Side-chain changes in a minibinder against a cyanobacterial WGR domain

The chemical problem at this site is to cover exposed nonpolar side chains while accommodating the polar groups between them. The target, a WGR domain-containing protein from Cyanophyceae, presents Y7, W12, L32 and F33 on loops, close to acidic E35 and to backbone groups that can form hydrogen bonds. Structures and binding outcomes alike come from computed predictions of the interface, not from measurement.

Target sequence: MTVKIAYQLDKWLQSKWQRDTRFYTLTLCQNLFGEWTITKTWGSAIYRGFGKSKDLDCPDYQAALLIYYKLQERREKRGYKRVDLCQDIDESLASRHESSS

Starting binder sequence: QEKYNLRDLKKELEEALKKYGSPKTQKEAKSSIRGLKKGHLEIMKKAQQSRSAKARQELERKLQELAKITKSMMMDIIRKLRSQ

Structure prediction before any mutation:
Amino acid sequence: MTVKIAYQLDKWLQSKWQRDTRFYTLTLCQNLFGEWTITKTWGSAIYRGFGKSKDLDCPDYQAALLIYYKLQERREKRGYKRVDLCQDIDESLASRHESSS
Amino acid sequence: QEKYNLRDLKKELEEALKKYGSPKTQKEAKSSIRGLKKGHLEIMKKAQQSRSAKARQELERKLQELAKITKSMMMDIIRKLRSQ
Repeated sequence: MTVKIAYQLDKWLQSKWQRDTRFYTLTLCQNLFGEWTITKTWGSAIYRGFGKSKDLDCPDYQAALLIYYKLQERREKRGYKRVDLCQDIDESLASRHESSS
Repeated sequence: QEKYNLRDLKKELEEALKKYGSPKTQKEAKSSIRGLKKGHLEIMKKAQQSRSAKARQELERKLQELAKITKSMMMDIIRKLRSQ
């Protein structure tokens, strides 16, 4: 019997952050098992092939969302600038750019 | 794979790798898992860009297929580890 996993794609979030030559990518999504996870990826954009990555499994969406916002706030306080969108508060598709390339 | 769910299968794979995995086998398993994670991340990127219900249904179909492939791969790795 095949269990169909409910993927709620409209709830998936991502933000990309940069400070000098350092990057940080924060992702809230469901893994292939449907579990809510936070994925953190970080490193140097210049001298490394890839950064490091860590997944955090969360018990539900609300827990993941709380952690996601806390980690976003921490990036701002540490001097990171968001580089995946030009508008910080409105996440609509009214304005998009990748300013860090 | 009549009664395995993906969560239990993930735990079984981790246990088998810890108990039976050689450095070569662990490297191969990690490489395969990394490839599947890359496919998952590409779907996530497209999901952030898509507003069409049709496009999201296609992305969900791709996620279901990737989950099926991941399950099969994990079962194959576990079987090989336990048979060595």

The binder has 84 residues and meets the target with three helices. Helix 1 lies against target F33 and E35, helix 2 runs past target L32 and W12, and helix 3 reaches target Y7, L9 and the L32–F33 loop. Each step alters the reference, meaning the best design so far, and is compared with it. Changes always refer to binder residues.

Step 1. L63K gives a predicted loss. In the reference, this helix 3 leucine rests against the rings of target Y7 and W12, whereas the variant has no reliable modelled placement. A charged amine is probably a poor substitute for hydrocarbon beside these aromatic groups. Leucine stays.

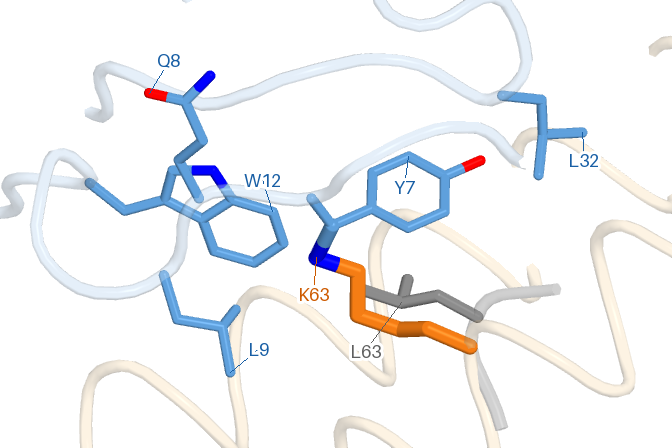
Binder change L63K near target Y7, L9 and W12, with the old side chain gray, the new one orange and target residues blue. Only one of the repeated predictions is pictured each time, with dashes for its possible hydrogen bonds; some don't hold up in repeat predictions, and the text doesn't count them.

Step 2. With T70I, predicted binding is weaker, and the change is dropped. The helix 3 threonine touches target L32, which would seem a suitable neighbor for isoleucine, yet the variant cannot be placed with confidence. The extra bulk or the missing hydroxyl may matter, but the contacts do not settle the cause.

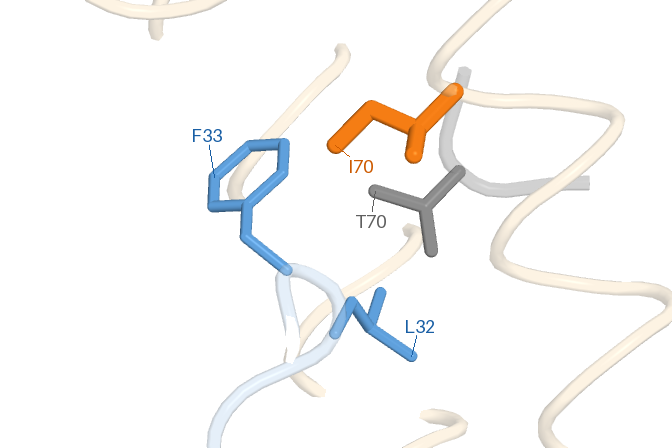
Binder change T70I beside target L32 and F33.

Step 3. H40L/L63I comes out behind in the prediction. Binder H40, on helix 2, hydrogen-bonds to the backbone of target Q30 and lies against target N31 and L32. Leucine cannot make that bond, while isoleucine at 63 alters the shape offered to target Y7 and W12. The resulting complex is too uncertain to apportion the loss, and neither change is kept.

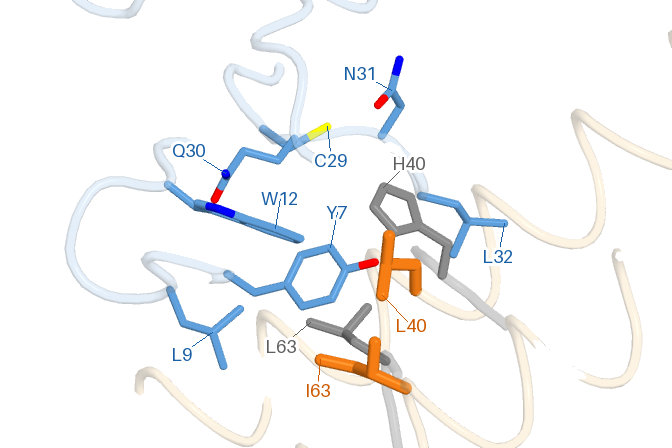
Binder changes H40L/L63I with target Y7, W12, Q30, N31 and L32.

Step 4. L66F leaves predicted affinity about the same. The phenylalanine, on helix 3, contacts target L32 as the leucine does. The binder shifts, gaining a salt bridge from K10 to target E35 and hydrogen bonds from H40 to the target N31 backbone and from Q48 to target Q14. These additions bring no net benefit, so the reference stands.

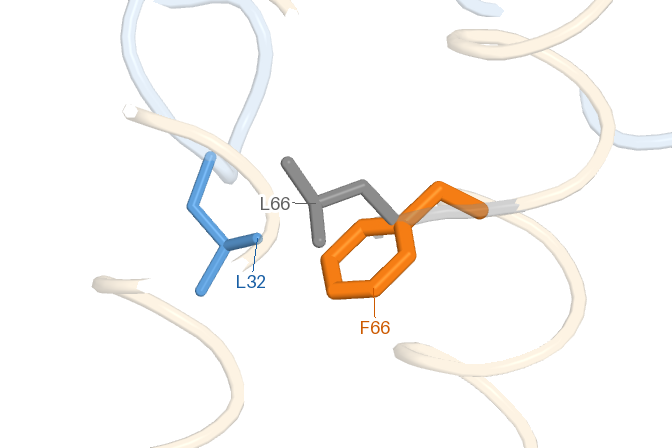
Binder change L66F next to target L32.

Step 5. Predicted affinity is lower for R7M/Q64E. Methionine removes the charge with which R7, on helix 1, pairs with target E35. On helix 3, Q64 lies against target I5 and Y7 and hydrogen-bonds to the I5 backbone, and glutamate lacks its amide donor. Either change could be responsible, and no dependable model of the complex separates them. Both are discarded.

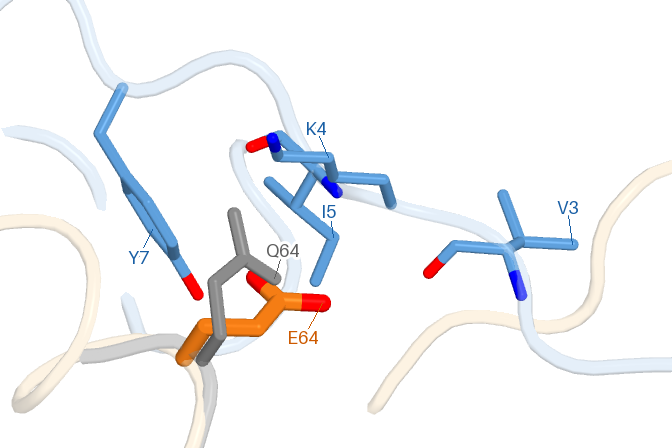
Binder change Q64E near target I5 and Y7, with the variant laid onto the earlier design's pose.

Step 6. H40L alone produces a predicted loss and is not retained. The histidine's contacts with target Q30, N31 and L32 give way to an unresolved binding arrangement. This change could therefore account for step 3 by itself, plausibly because leucine leaves the Q30 backbone without its hydrogen-bond partner.

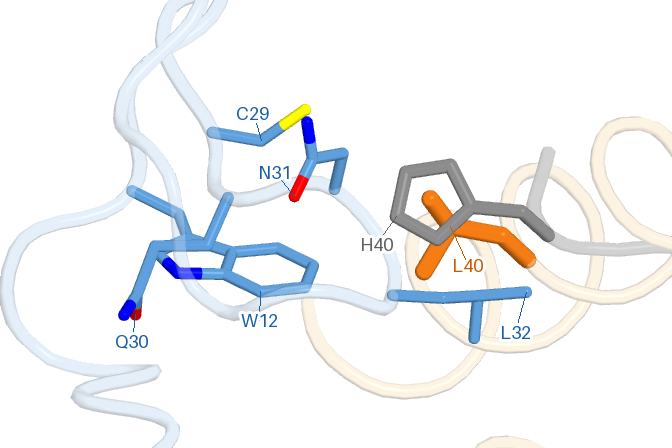
Binder change H40L beside target Q30, N31 and L32.

Step 7. R51Q/L63F falls behind the reference in the prediction. Binder R51 sits in a loop and only grazes target S92, while L63 is set against target Y7 and W12. Crowding of those rings by phenylalanine is a reasonable guess, but the variant's position is uncertain and the two changes are not separated. Neither is carried forward.

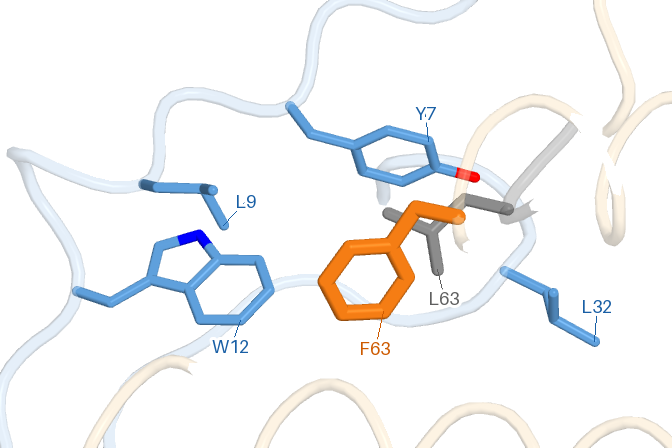
Binder change L63F among target Y7, L9, W12 and L32.

Step 8. L66I makes no appreciable difference to predicted binding. Isoleucine only brushes target L32, but binder L36 and K37 now lie against that residue, and binder K10 pairs with target E35. Together with step 4, this suggests that position 66 tolerates different nonpolar shapes. The reference keeps its leucine.

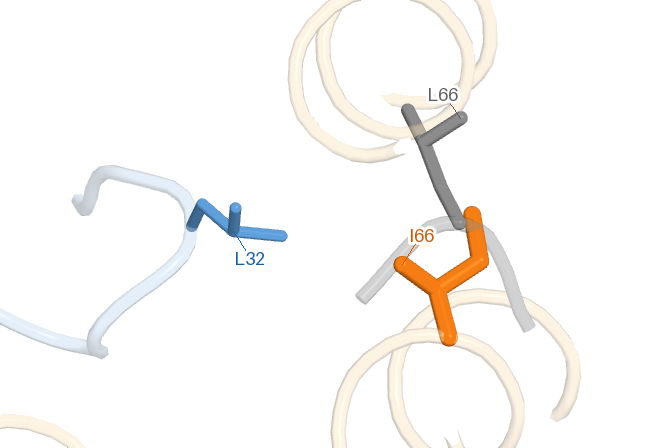
Binder change L66I next to target L32.

Step 9. For H40Y/R51V, predicted binding is weaker, and the pair is set aside. Valine replaces the loop arginine at the fringe of the site, near target S92, and tyrosine replaces the histidine bonded to target Q30. Tyrosine can donate a hydrogen bond, but its hydroxyl lies farther out than histidine's nitrogens. That mismatch is only a possible cause, since two residues change and no trustworthy placement emerges.

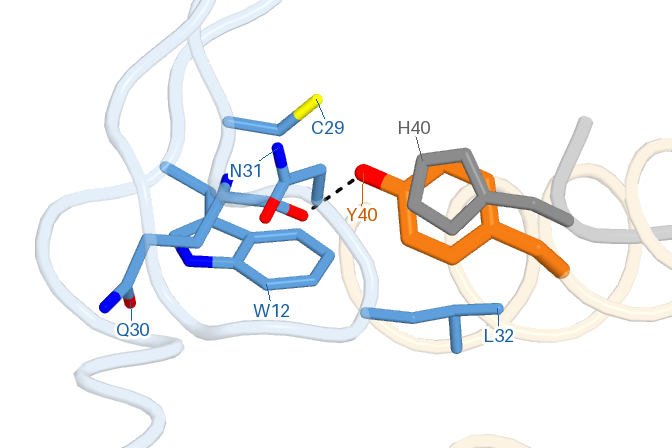
Binder change H40Y near target Q30, N31 and L32.

Step 10. H40F lowers predicted affinity. Phenylalanine keeps a flat ring to offer target N31 and L32 but has no polar atom for the Q30 backbone, and the modelled complex is again unreliable. Taken with the leucine and tyrosine variants, this points to a need for a compact ring with a well-placed hydrogen-bonding group. Histidine remains.

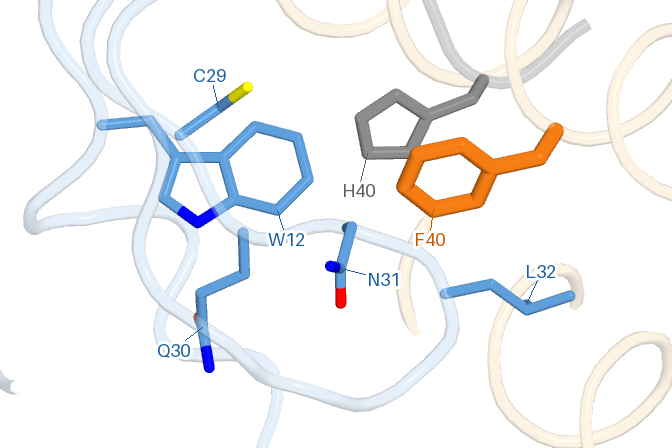
Binder change H40F near target Q30, N31 and L32.

Step 11. Q48M gives a large predicted gain. The helix 2 glutamine makes only glancing contact with target W12, L13 and Q14, whereas methionine settles against them. Its flexible, nonpolar chain probably covers the tryptophan and adjoining strand better than an amide can. Elsewhere, binder L36 gains contact with target L32, and binder K71 with target V3. This variant becomes the reference.

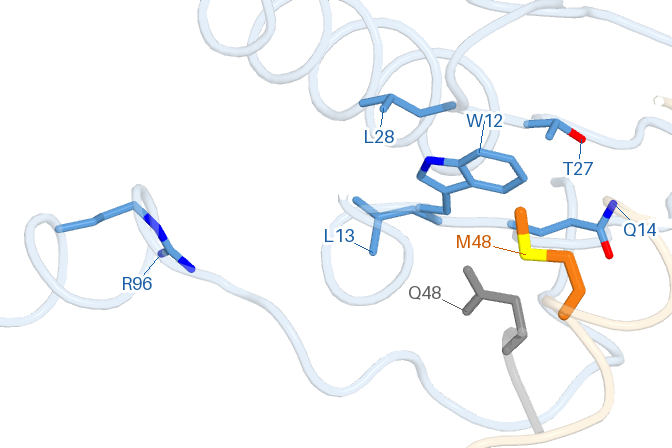
Binder change Q48M with target W12, L13, Q14 and T27.

Step 12. M74F comes out behind the new reference in the prediction. Both side chains reach target F33 from helix 3, and binder E60 gains contact with target L9. However, binder L36 and T70 lose target L32, and binder K71 loses target V3. The rigid ring may disturb neighboring packing that flexible methionine allows, so the change is not kept.

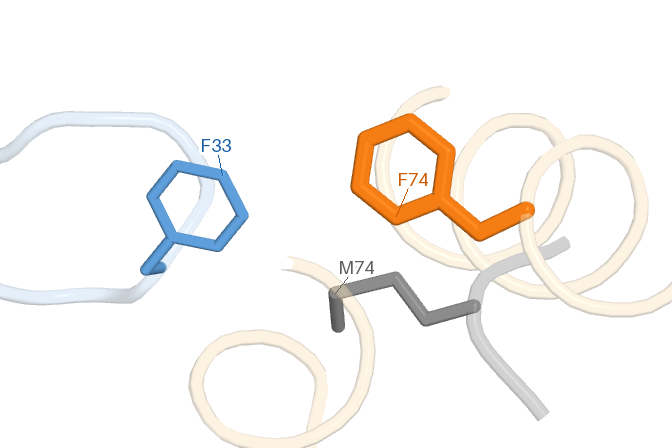
Binder change M74F beside target F33.

Step 13. K10I results in a predicted loss. In the reference, this helix 1 lysine lies along target F33 and forms a salt bridge with target E35, while isoleucine holds no lasting contact and may be too short to reach F33. Binder N5 and L6 pick up contacts around target E35 and N31, but binder R7 loses its salt bridge to E35 and binder L36 leaves target L32. The reference is unchanged.

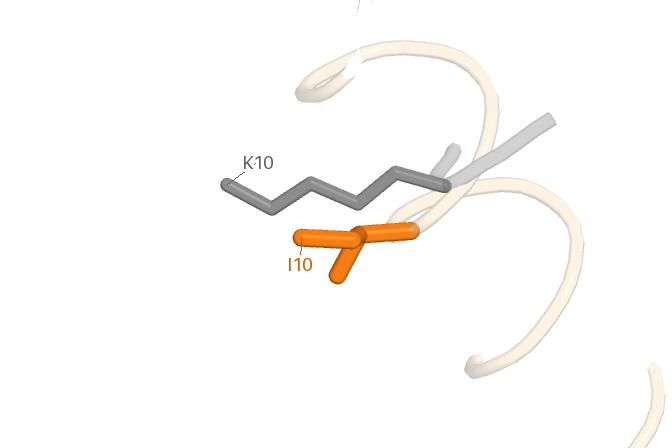
Binder change K10I, with the old binder laid onto the new pose and no target residue close enough to be drawn.

Step 14. E2P/E14Q comes out level in the prediction and is not adopted. Binder E2, in the opening loop, barely reaches target M1, and proline makes no stable contact. Position 14, on helix 1, stays clear of the target with either side chain. Binder K37 gains contact with target L32, but removing these two peripheral charges appears to matter little.

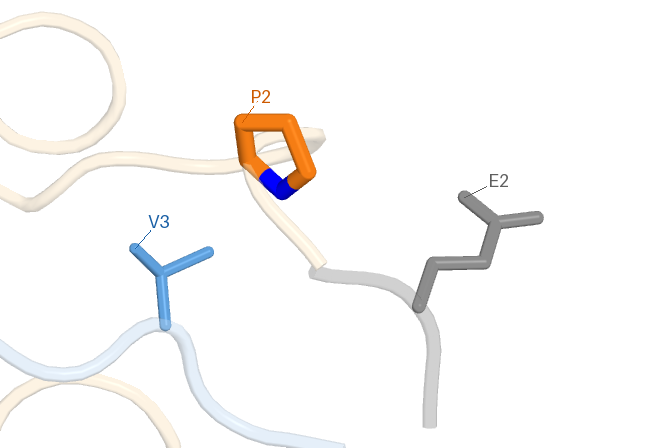
Binder change E2P near target V3, with the old binder laid onto the new pose.

Step 15. Predicted binding is weaker with K37I/R56L. On helix 2, isoleucine gives up the lysine's light touch on target L32 and F33. On helix 3, leucine keeps the arginine's contacts with target L9 and D10 but removes a positive charge beside that aspartate. Binder R51 gains hydrogen bonds to the backbone of target L9, D10 and W12, while binder L36, A47 and K71 lose their packing on target L32, W12 and V3, respectively. The loss cannot be assigned to either change, and both are dropped.

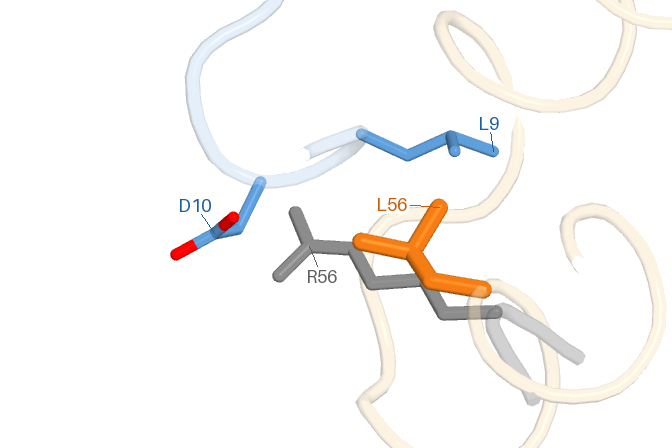
Binder change R56L beside target L9 and D10.

Step 16. K10Y/K71L yields a predicted gain and becomes the reference. Tyrosine on helix 1 keeps the contact with target F33 while giving up the salt bridge to target E35, so that bridge appears dispensable here. Leucine on helix 3 covers target T2 as well as the V3 that lysine reaches. Binder R7 now also lies against F33, and binder M74 no longer does. Aromatic pairing at F33 and nonpolar cover of V3 are both plausible benefits, but neither change is tested alone.

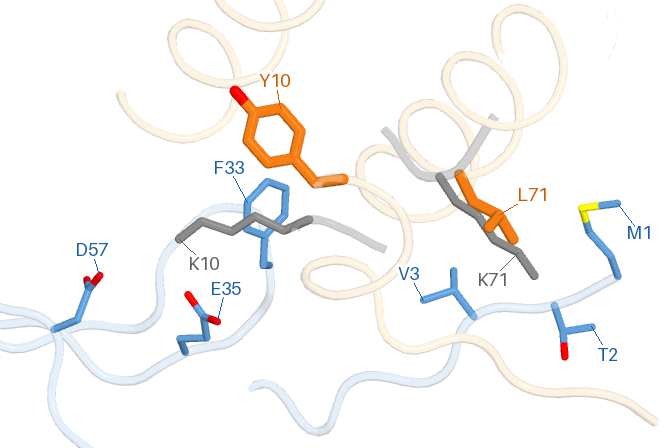
Binder changes K10Y/K71L with target T2, V3, F33 and E35.

Step 17. With Q1G, predicted affinity is essentially unchanged. The terminal glutamine has no persistent contact, and glycine only skims target T2. Binder H40 adds a hydrogen bond to the target N31 backbone, which, as in step 4, comes without an overall benefit. The reference stands.

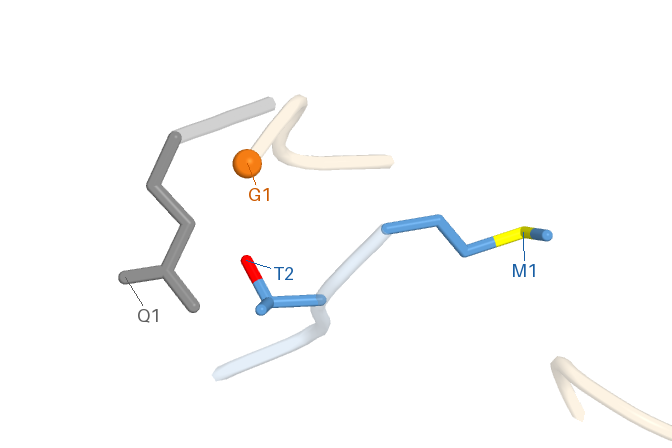
Binder change Q1G near target M1 and T2.

Step 18. K3E/L63I gives a predicted loss, and neither change is kept. In the opening loop, a lysine that grazes target T2 becomes a glutamate lying against target K4. Isoleucine at 63 retains target Y7 and W12 but loses the leucine's contact with target L9, which binder R56 also loses. Binder E60 takes up L9, binder K37 reaches target F33, and binder H40 bonds to the target N31 backbone. Isoleucine's branching near the backbone may fit less well, although the charge reversal could also contribute.

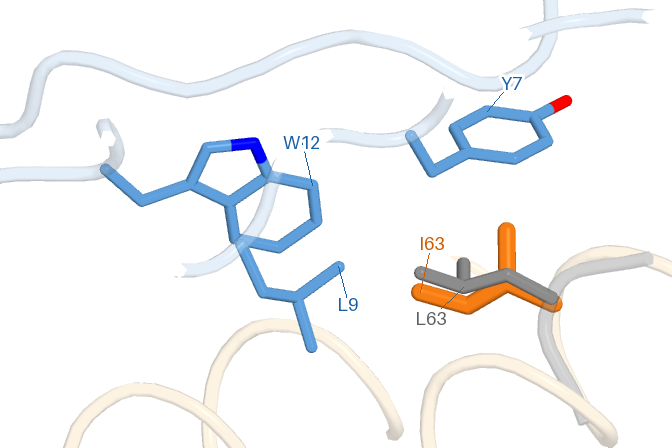
Binder change L63I among target Y7, L9 and W12.

The best design overall is the reference from step 16, which carries K10Y/Q48M/K71L. Its interface is modelled with confidence, and its predicted binding is far stronger than that of the starting design.

Final binder sequence: QEKYNLRDLYKELEEALKKYGSPKTQKEAKSSIRGLKKGHLEIMKKAMQSRSAKARQELERKLQELAKITLSMMMDIIRKLRSQ

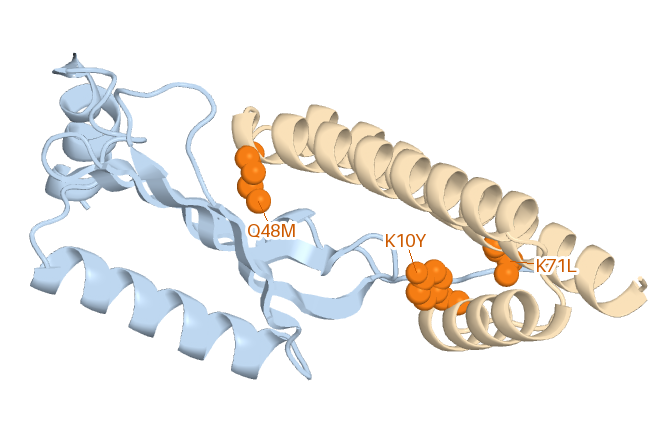
The whole final complex, with the target pale blue, the binder pale orange and the side chains that differ from the start shown as orange spheres.

For this target, the predictions favor broad nonpolar cover combined with precisely placed polar groups. The clearest preference is for methionine at binder position 48, over target W12, L13 and Q14. Binder M44, A47 and L63 complete the packing around W12, with L63 also spanning target Y7 and L9. Tyrosine at binder position 10, against target F33, and leucine at 71, against target T2 and V3, are favored as a pair. Target L32 is covered by binder L36, H40 and L66, and position 66 also accepts phenylalanine or isoleucine.

Among polar residues, the predictions favor keeping binder H40 at the target Q30 backbone. Binder R7, paired with target E35, and Q64, bonded to the target I5 backbone, are also worth retaining, although they are only tested together. The changes to avoid are lysine at binder position 63, leucine or phenylalanine at 40, isoleucine at 10 or 70, and phenylalanine at 74, while other replacements at 40 and 63 fall behind only in paired changes. Nonpolar character alone does not secure a predicted gain: the side chain appears to need the reach and shape to meet the target without displacing its neighbors.